The target is a DUF3211 domain-containing protein from Sulfolobaceae.

Target sequence: MSEVLNYTLQEIQEGKYKIETDEENLELILHPVLLKVFKKDDKYSFVVQNIISVNTDKPRFGPLCSSNTLNSRPAKIRKIEVLNEPKIVLKIDEKIFNIIIKVTNISIYPDYRDSFGSPCVMVSTVVLY

Starting binder sequence: QSFLKGLYLLGPNELKVALPKEKRKEFIKDVKKLGQKFKLRDDDDTYEKFQKEVLEIFEKYQQ

This is the structural model for those sequences.
Amino acid sequence: MSEVLNYTLQEIQEGKYKIETDEENLELILHPVLLKVFKKDDKYSFVVQNIISVNTDKPRFGPLCSSNTLNSRPAKIRKIEVLNEPKIVLKIDEKIFNIIIKVTNISIYPDYRDSFGSPCVMVSTVVLY
Amino acid sequence: QSFLKGLYLLGPNELKVALPKEKRKEFIKDVKKLGQKFKLRDDDDTYEKFQKEVLEIFEKYQQ
Repeated sequence: MSEVLNYTLQEIQEGKYKIETDEENLELILHPVLLKVFKKDDKYSFVVQNIISVNTDKPRFGPLCSSNTLNSRPAKIRKIEVLNEPKIVLKIDEKIFNIIIKVTNISIYPDYRDSFGSPCVMVSTVVLY
Repeated sequence: QSFLKGLYLLGPNELKVALPKEKRKEFIKDVKKLGQKFKLRDDDDTYEKFQKEVLEIFEKYQQ
């Protein structure tokens, strides 16, 4: 049986990544938003919505990001520099939880663009605690 | 499905935001406040409901 827990946020740190590709250099910011914590069978689960923004040093327009984006070729990533790791610190009763949002994959699709000329991206994460 | 004009669902819990740089900080602040309203709610589809309300906030920043 699951139980929704009352938590107190103590710290949130955004993630910040510099990404070098064969076409352009990107800054990716990841803002983790903790929505809910629940407990089932003595295990904690954290409901986290990540909000992502991307800046490019070579803005250009193209087709808007859509379901077709994933069929296009991905950019070659030469380097990812992690400037900040996304982190959430919270308290439930007497216990402190240090939650890391680990980015496990970043894919860049430079043929598709958002309305400000940044490339479409895919980001996958896992929650570590 | 993708969301309208500058809010893009990248995966089940990843949203990409296309906003002018000067508007992003305040938008994120509003989204974080919204997130706290979900703390004790009994929602089956927490991500979907949150994302719908984020879209409503985002629309205020389109102008």

All structures and outcomes here come from computed predictions of the interface, not from measurements.

## Candidate 1

What happens with tryptophan in place of the binder's Tyr8 and tyrosine in place of Lys16?

Prediction: The pair is very damaging, so the starting design remains the baseline, the best design so far. No reliable pose emerges. Tyr8 originally rests against the target's Cys65 and Asp114, while Lys16 forms a salt bridge with Asp114 that uncharged tyrosine cannot replace.

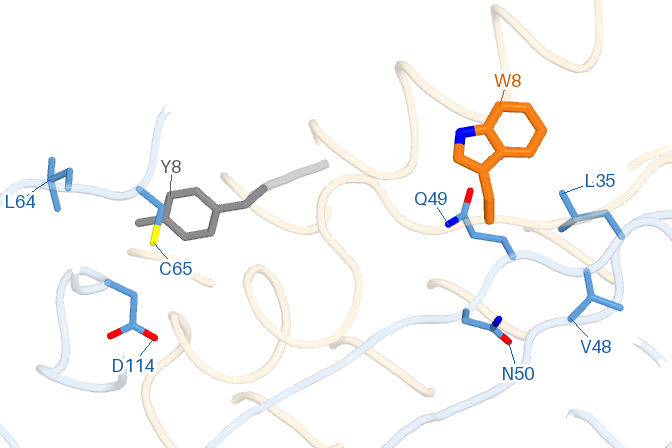
Tryptophan in place of Tyr8, overlaid on the baseline pose near target Cys65 and Asp114, with the old side chain gray, the new one orange and target residues blue. Each close-up shows one of several predicted models, with close polar atoms joined by dashes; a bond that most other predictions lack is treated as absent in the text.

## Candidate 2

How does the binder fare with glutamine in place of Glu14 and tyrosine in place of Lys16, both on its third strand?

Prediction: It ranks far worse and is discarded. The pose is again uncertain. Glu14 normally hydrogen-bonds to the target's Thr125, which glutamine could also do, so suspicion falls on the recurring loss of Lys16.

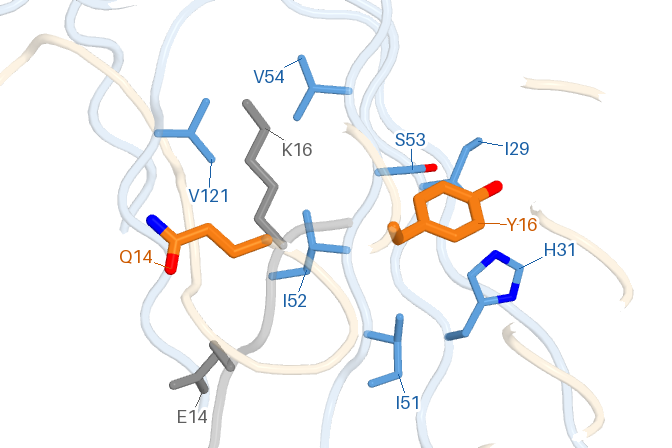
Glutamine and tyrosine in place of Glu14 and Lys16, overlaid on the baseline pose near target Ile52, Val54 and Val121.

## Candidate 3

What about glutamine in place of Glu14 with phenylalanine in place of Tyr47, on the second helix?

Prediction: Both are tolerated, and the baseline stands. Gln14 hydrogen-bonds to the target's Asn50 as well as Thr125, further implicating Tyr16 in candidate 2. Lacking a hydroxyl, Phe47 loses the bond to the target's Val48 backbone, but keeps the packing and reaches Leu35.

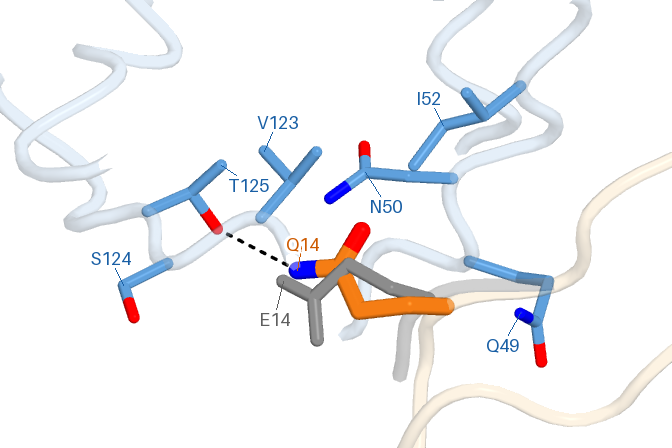
Glutamine in place of Glu14, near target Asn50, Ile52 and Thr125.

## Candidate 4

What follows from methionine in place of the loop residue Ala18 and serine in place of Phe50, on the second helix?

Prediction: The effect is strongly negative, and neither is kept. No dependable pose is found. Methionine may crowd the target's Asp114 and Phe116, where alanine fits, while small, polar serine probably cannot replace the ring against the target's Leu35 and Gln49.

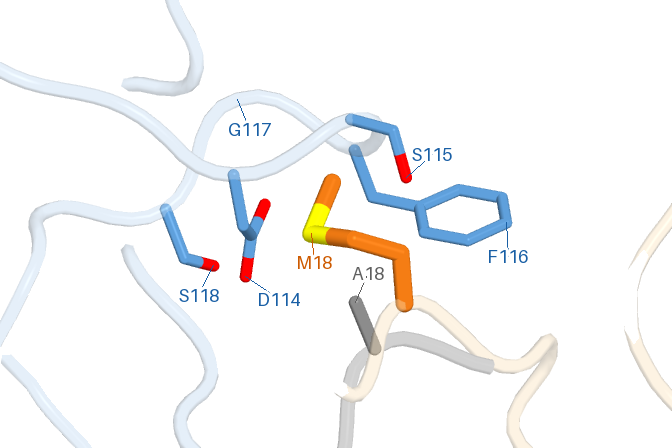
Methionine in place of Ala18, overlaid on the baseline pose near target Asp114 and Phe116.

## Candidate 5

How does the second strand respond to phenylalanine in place of Tyr8 and tyrosine in place of Leu10?

Prediction: The modelled interaction gets weaker, so the baseline stays. Phe8 still touches the target's Cys65 but no longer Asp114. Tyr10 adds the target's Met122 to the existing Val121 contact, so touching more residues does not guarantee a gain.

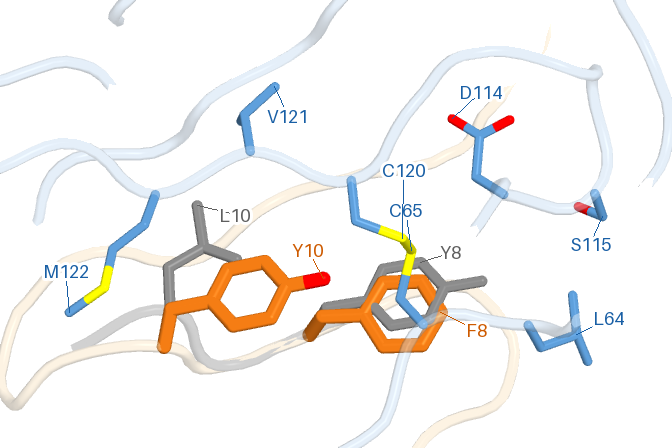
Phenylalanine and tyrosine in place of Tyr8 and Leu10, near target Cys65, Asp114, Val121 and Met122.

## Candidate 6

What if the binder has arginine in place of Tyr8 and methionine in place of Phe50?

Prediction: It underperforms badly in silico and is dropped. The binder cannot be placed reliably. Flexible chains replace the rings that met the target's Cys65 and Leu35, and either loss could be responsible.

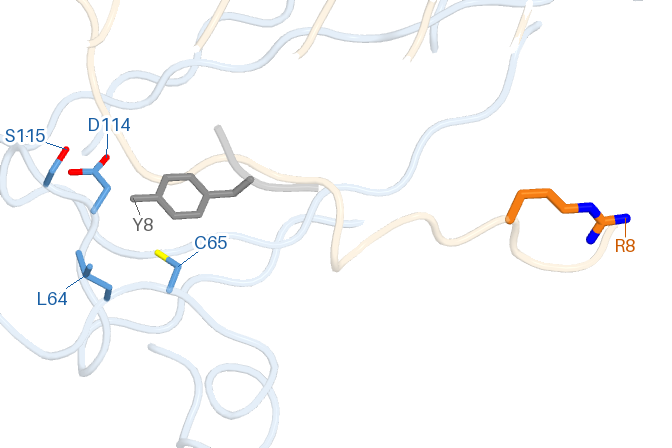
Arginine in place of Tyr8, overlaid on the baseline pose near target Cys65 and Asp114.

## Candidate 7

What comes of isoleucine in place of the loop residue Leu40 and leucine in place of Phe50?

Prediction: This ranks far worse, leaving the baseline unchanged. No trustworthy pose results. Leu40 ordinarily lies against the target's Asn6, and isoleucine is a similar residue, which suggests that hydrophobicity alone is insufficient at position 50.

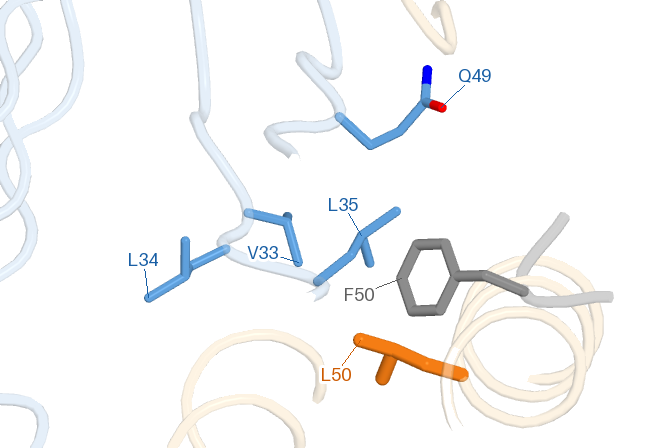
Leucine in place of Phe50, near target Val33, Leu35 and Gln49.

## Candidate 8

What is the effect of asparagine in place of Arg24, on the first helix, and isoleucine in place of Thr46, on the second?

Prediction: The ranking hardly moves, and neither is adopted. Asn24 trades a hydrogen bond to the target's Asn55 for one to Ser53. Nonpolar Ile46 gives up threonine's bond to the target's Lys36 but packs against it and Leu35.

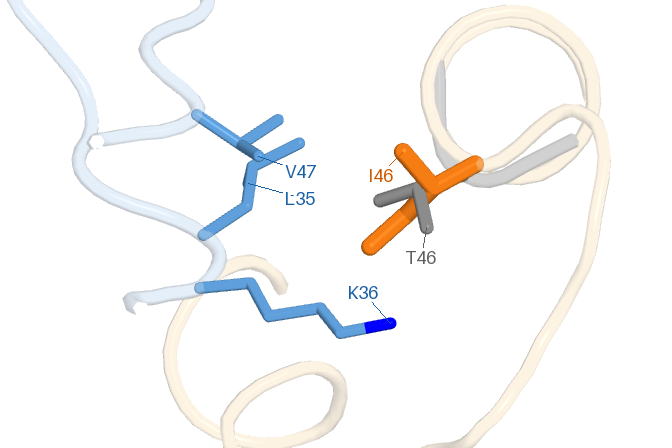
Isoleucine in place of Thr46, near target Leu35 and Lys36.

## Candidate 9

How do glutamine in place of Glu14 and glutamate in place of Arg24 work together?

Prediction: The pair is advantageous and becomes the baseline. Gln14 now hydrogen-bonds to the target's Val123 backbone instead of Thr125; its amide can donate a bond, unlike charged glutamate. Glu24 bonds to the target's His31 and Ser53, both possible donors for a carboxylate. Gln14 brought no gain in candidate 3, hinting at Glu24, but neither change is isolated.

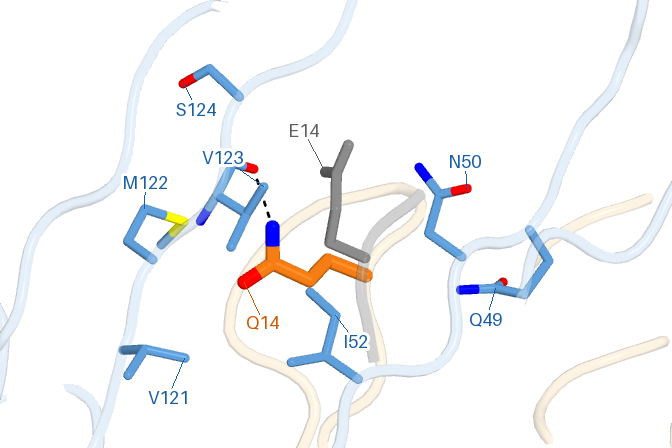
Glutamine in place of Glu14, near target Ile52 and Val123.

## Candidate 10

What do tryptophan in place of Tyr8 and glutamine in place of Lys32, on the first helix, do to this baseline?

Prediction: The modelled interaction gets stronger, and both carry forward. Trp8 keeps the target's Cys65 contact but loses Asp114. Position 32 leaves the target's Ile12 to bond with the Pro32 backbone and lie against Val33, where a neutral amide may suit better than a charge. Credit cannot be divided, but Trp8 now looks an unlikely cause of candidate 1's result.

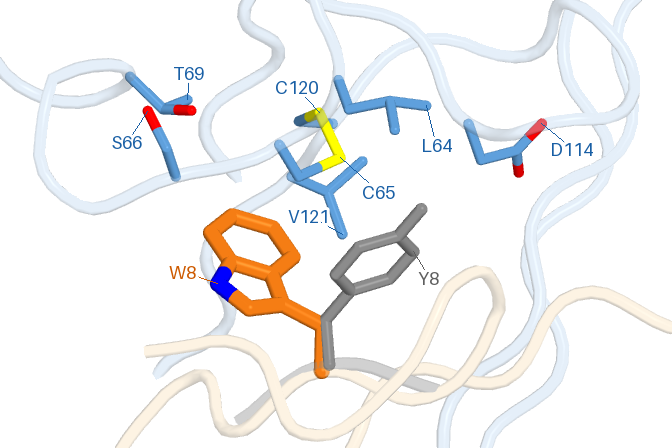
Tryptophan in place of Tyr8, near target Cys65 and Asp114.

## Candidate 11

What happens with valine in place of Leu10 and asparagine in place of Gln36, on the first helix?

Prediction: These shorter side chains are tolerated but not retained. Val10 settles against the target's Met122, which leucine only grazes. Asn36 loses the hydrogen bond to the target's Tyr7, suggesting that this bond is dispensable.

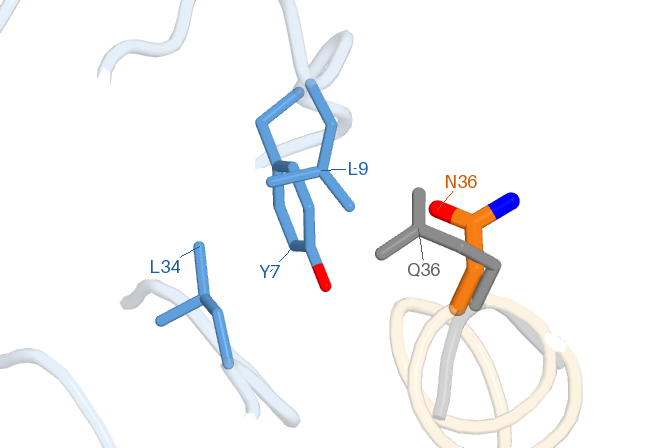
Asparagine in place of Gln36, near target Tyr7, Leu9 and Leu34.

## Candidate 12

How does the binder do with valine in place of Phe38, on the first helix, and aspartate in place of Thr46?

Prediction: It underperforms in silico, so the baseline holds. Position 38 loses its backbone bond to the target's Lys36. Asp46 forms no lasting salt bridge with that lysine and leaves the target's Leu35, perhaps because a charge suits this nonpolar neighbour poorly.

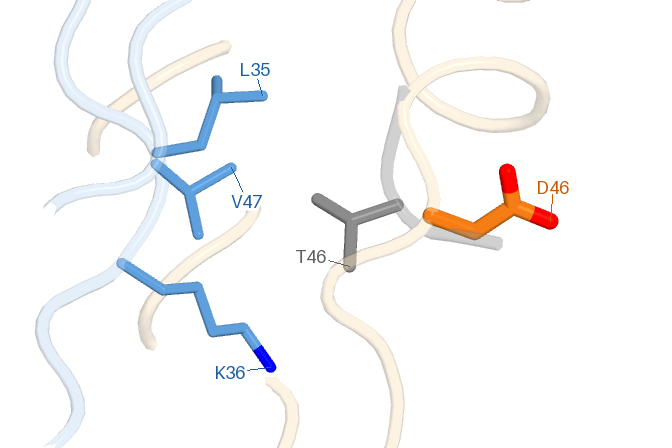
Aspartate in place of Thr46, near target Leu35 and Lys36.

## Candidate 13

What about valine in place of Phe38 with tryptophan in place of Phe50?

Prediction: The combination is highly damaging and is set aside. Trp50 keeps its packing and adds a hydrogen bond to the target's Gln49, but backbone bonds to the target's Tyr7, Lys36 and Val48 disappear. The larger ring may displace its surroundings, although Val38 could share the blame.

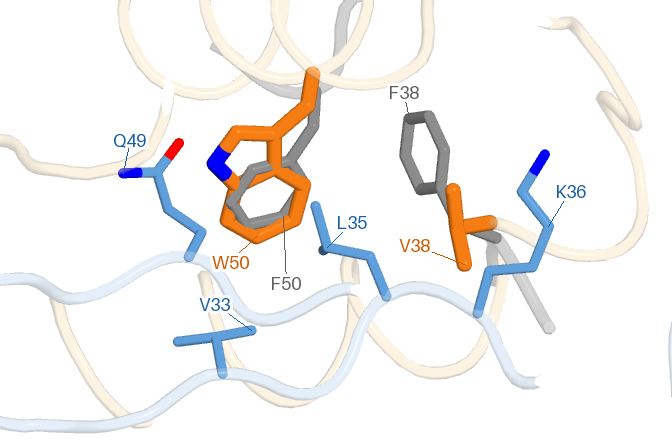
Tryptophan and valine in place of Phe50 and Phe38, near target Leu35, Lys36 and Gln49.

## Candidate 14

What results from tryptophan in place of Leu15, on the third strand, and lysine in place of Gln51, on the second helix?

Prediction: The effect is negative, and the baseline remains. Trp15 preserves backbone pairing with the target's Asn50 and Ile52 and adds contact with Ile51. Lys51, however, loses the hydrogen bond to the target's Gln49, and the binder's Asn13 loses its bond to Val48. Either bulk or the missing amide could be responsible.

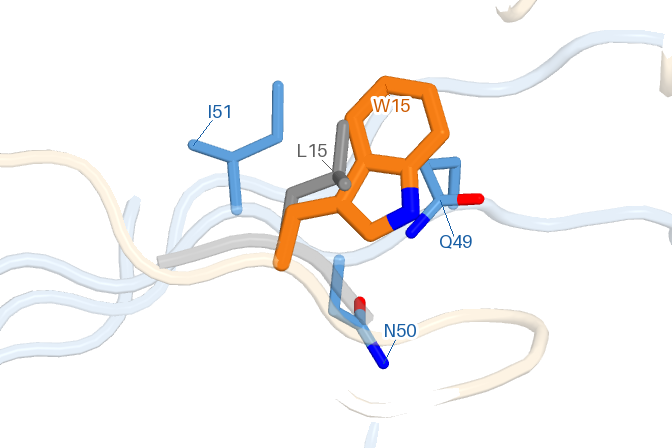
Tryptophan in place of Leu15, near target Gln49, Asn50 and Ile51.

## Candidate 15

What do tyrosine in place of the loop residue Lys5 and glutamate in place of Tyr47 bring?

Prediction: The ranking is about level, and neither is kept. Tyr5 loses touch with the target's Ser115, while Glu47 retains Val47 and Gln49 but loses Leu35 and Val48. The contacts do not explain why this costs so little.

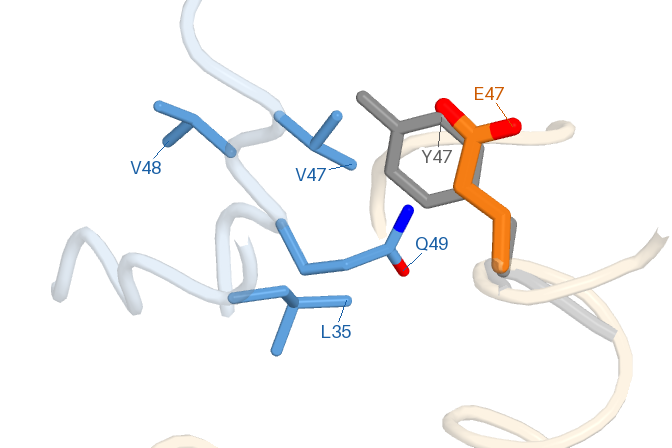
Glutamate in place of Tyr47, near target Leu35, Val47, Val48 and Gln49.

## Candidate 16

How does the third strand respond to leucine in place of both Gln14 and Val17?

Prediction: Both are tolerated, without displacing the baseline. Leu14 cannot bond to the target's Val123 backbone, but packing against Asn50, Ile52 and Val123 may compensate. Leu17 loses the target's Ser53 while preserving the Ile51 contact and backbone pairing with Ile52.

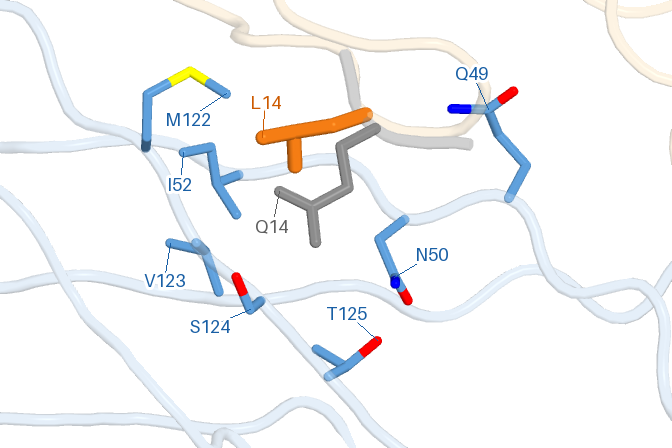
Leucine in place of Gln14, near target Asn50, Ile52 and Val123.

## What the predictions favor

Candidate 10 is the best overall and ranks far better than the start. It carries Trp8, Gln14, Glu24 and Gln32, and its interface is predicted with confidence.

Final binder sequence: QSFLKGLWLLGPNQLKVALPKEKEKEFIKDVQKLGQKFKLRDDDDTYEKFQKEVLEIFEKYQQ

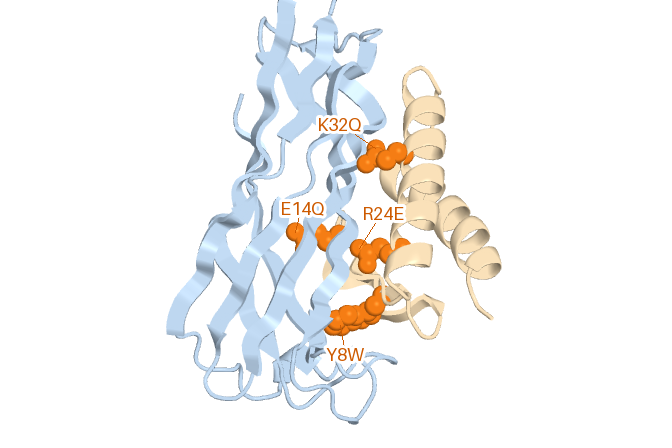
The final complex, with the target pale blue, the binder pale orange and side chains that differ from the start as orange spheres.

The predictions favor a binder strand, residues 13 to 17, paired with the backbone of the target's Asn50 and Ile52, with Lys16 reaching the target's Asp114. They also favor phenylalanine at binder position 50, against the target's Val33, Leu35 and Gln49. Every candidate replacing Lys16 or Phe50 ranks far worse, though always alongside another change.

Around this core, the favored binder has tryptophan at 8 against the target's Cys65, glutamine at 14 by Val123, glutamate at 24 facing His31 and Ser53, and glutamine at 32 by Pro32. Binder positions 14, 36 and 47 accept some variety, and 46 accepts threonine or isoleucine.

Beyond replacing Lys16 or Phe50, the predictions tentatively discourage extra bulk at binder positions 15 and 18, valine at 38, aspartate at 46 and lysine at 51, none of which is tested alone.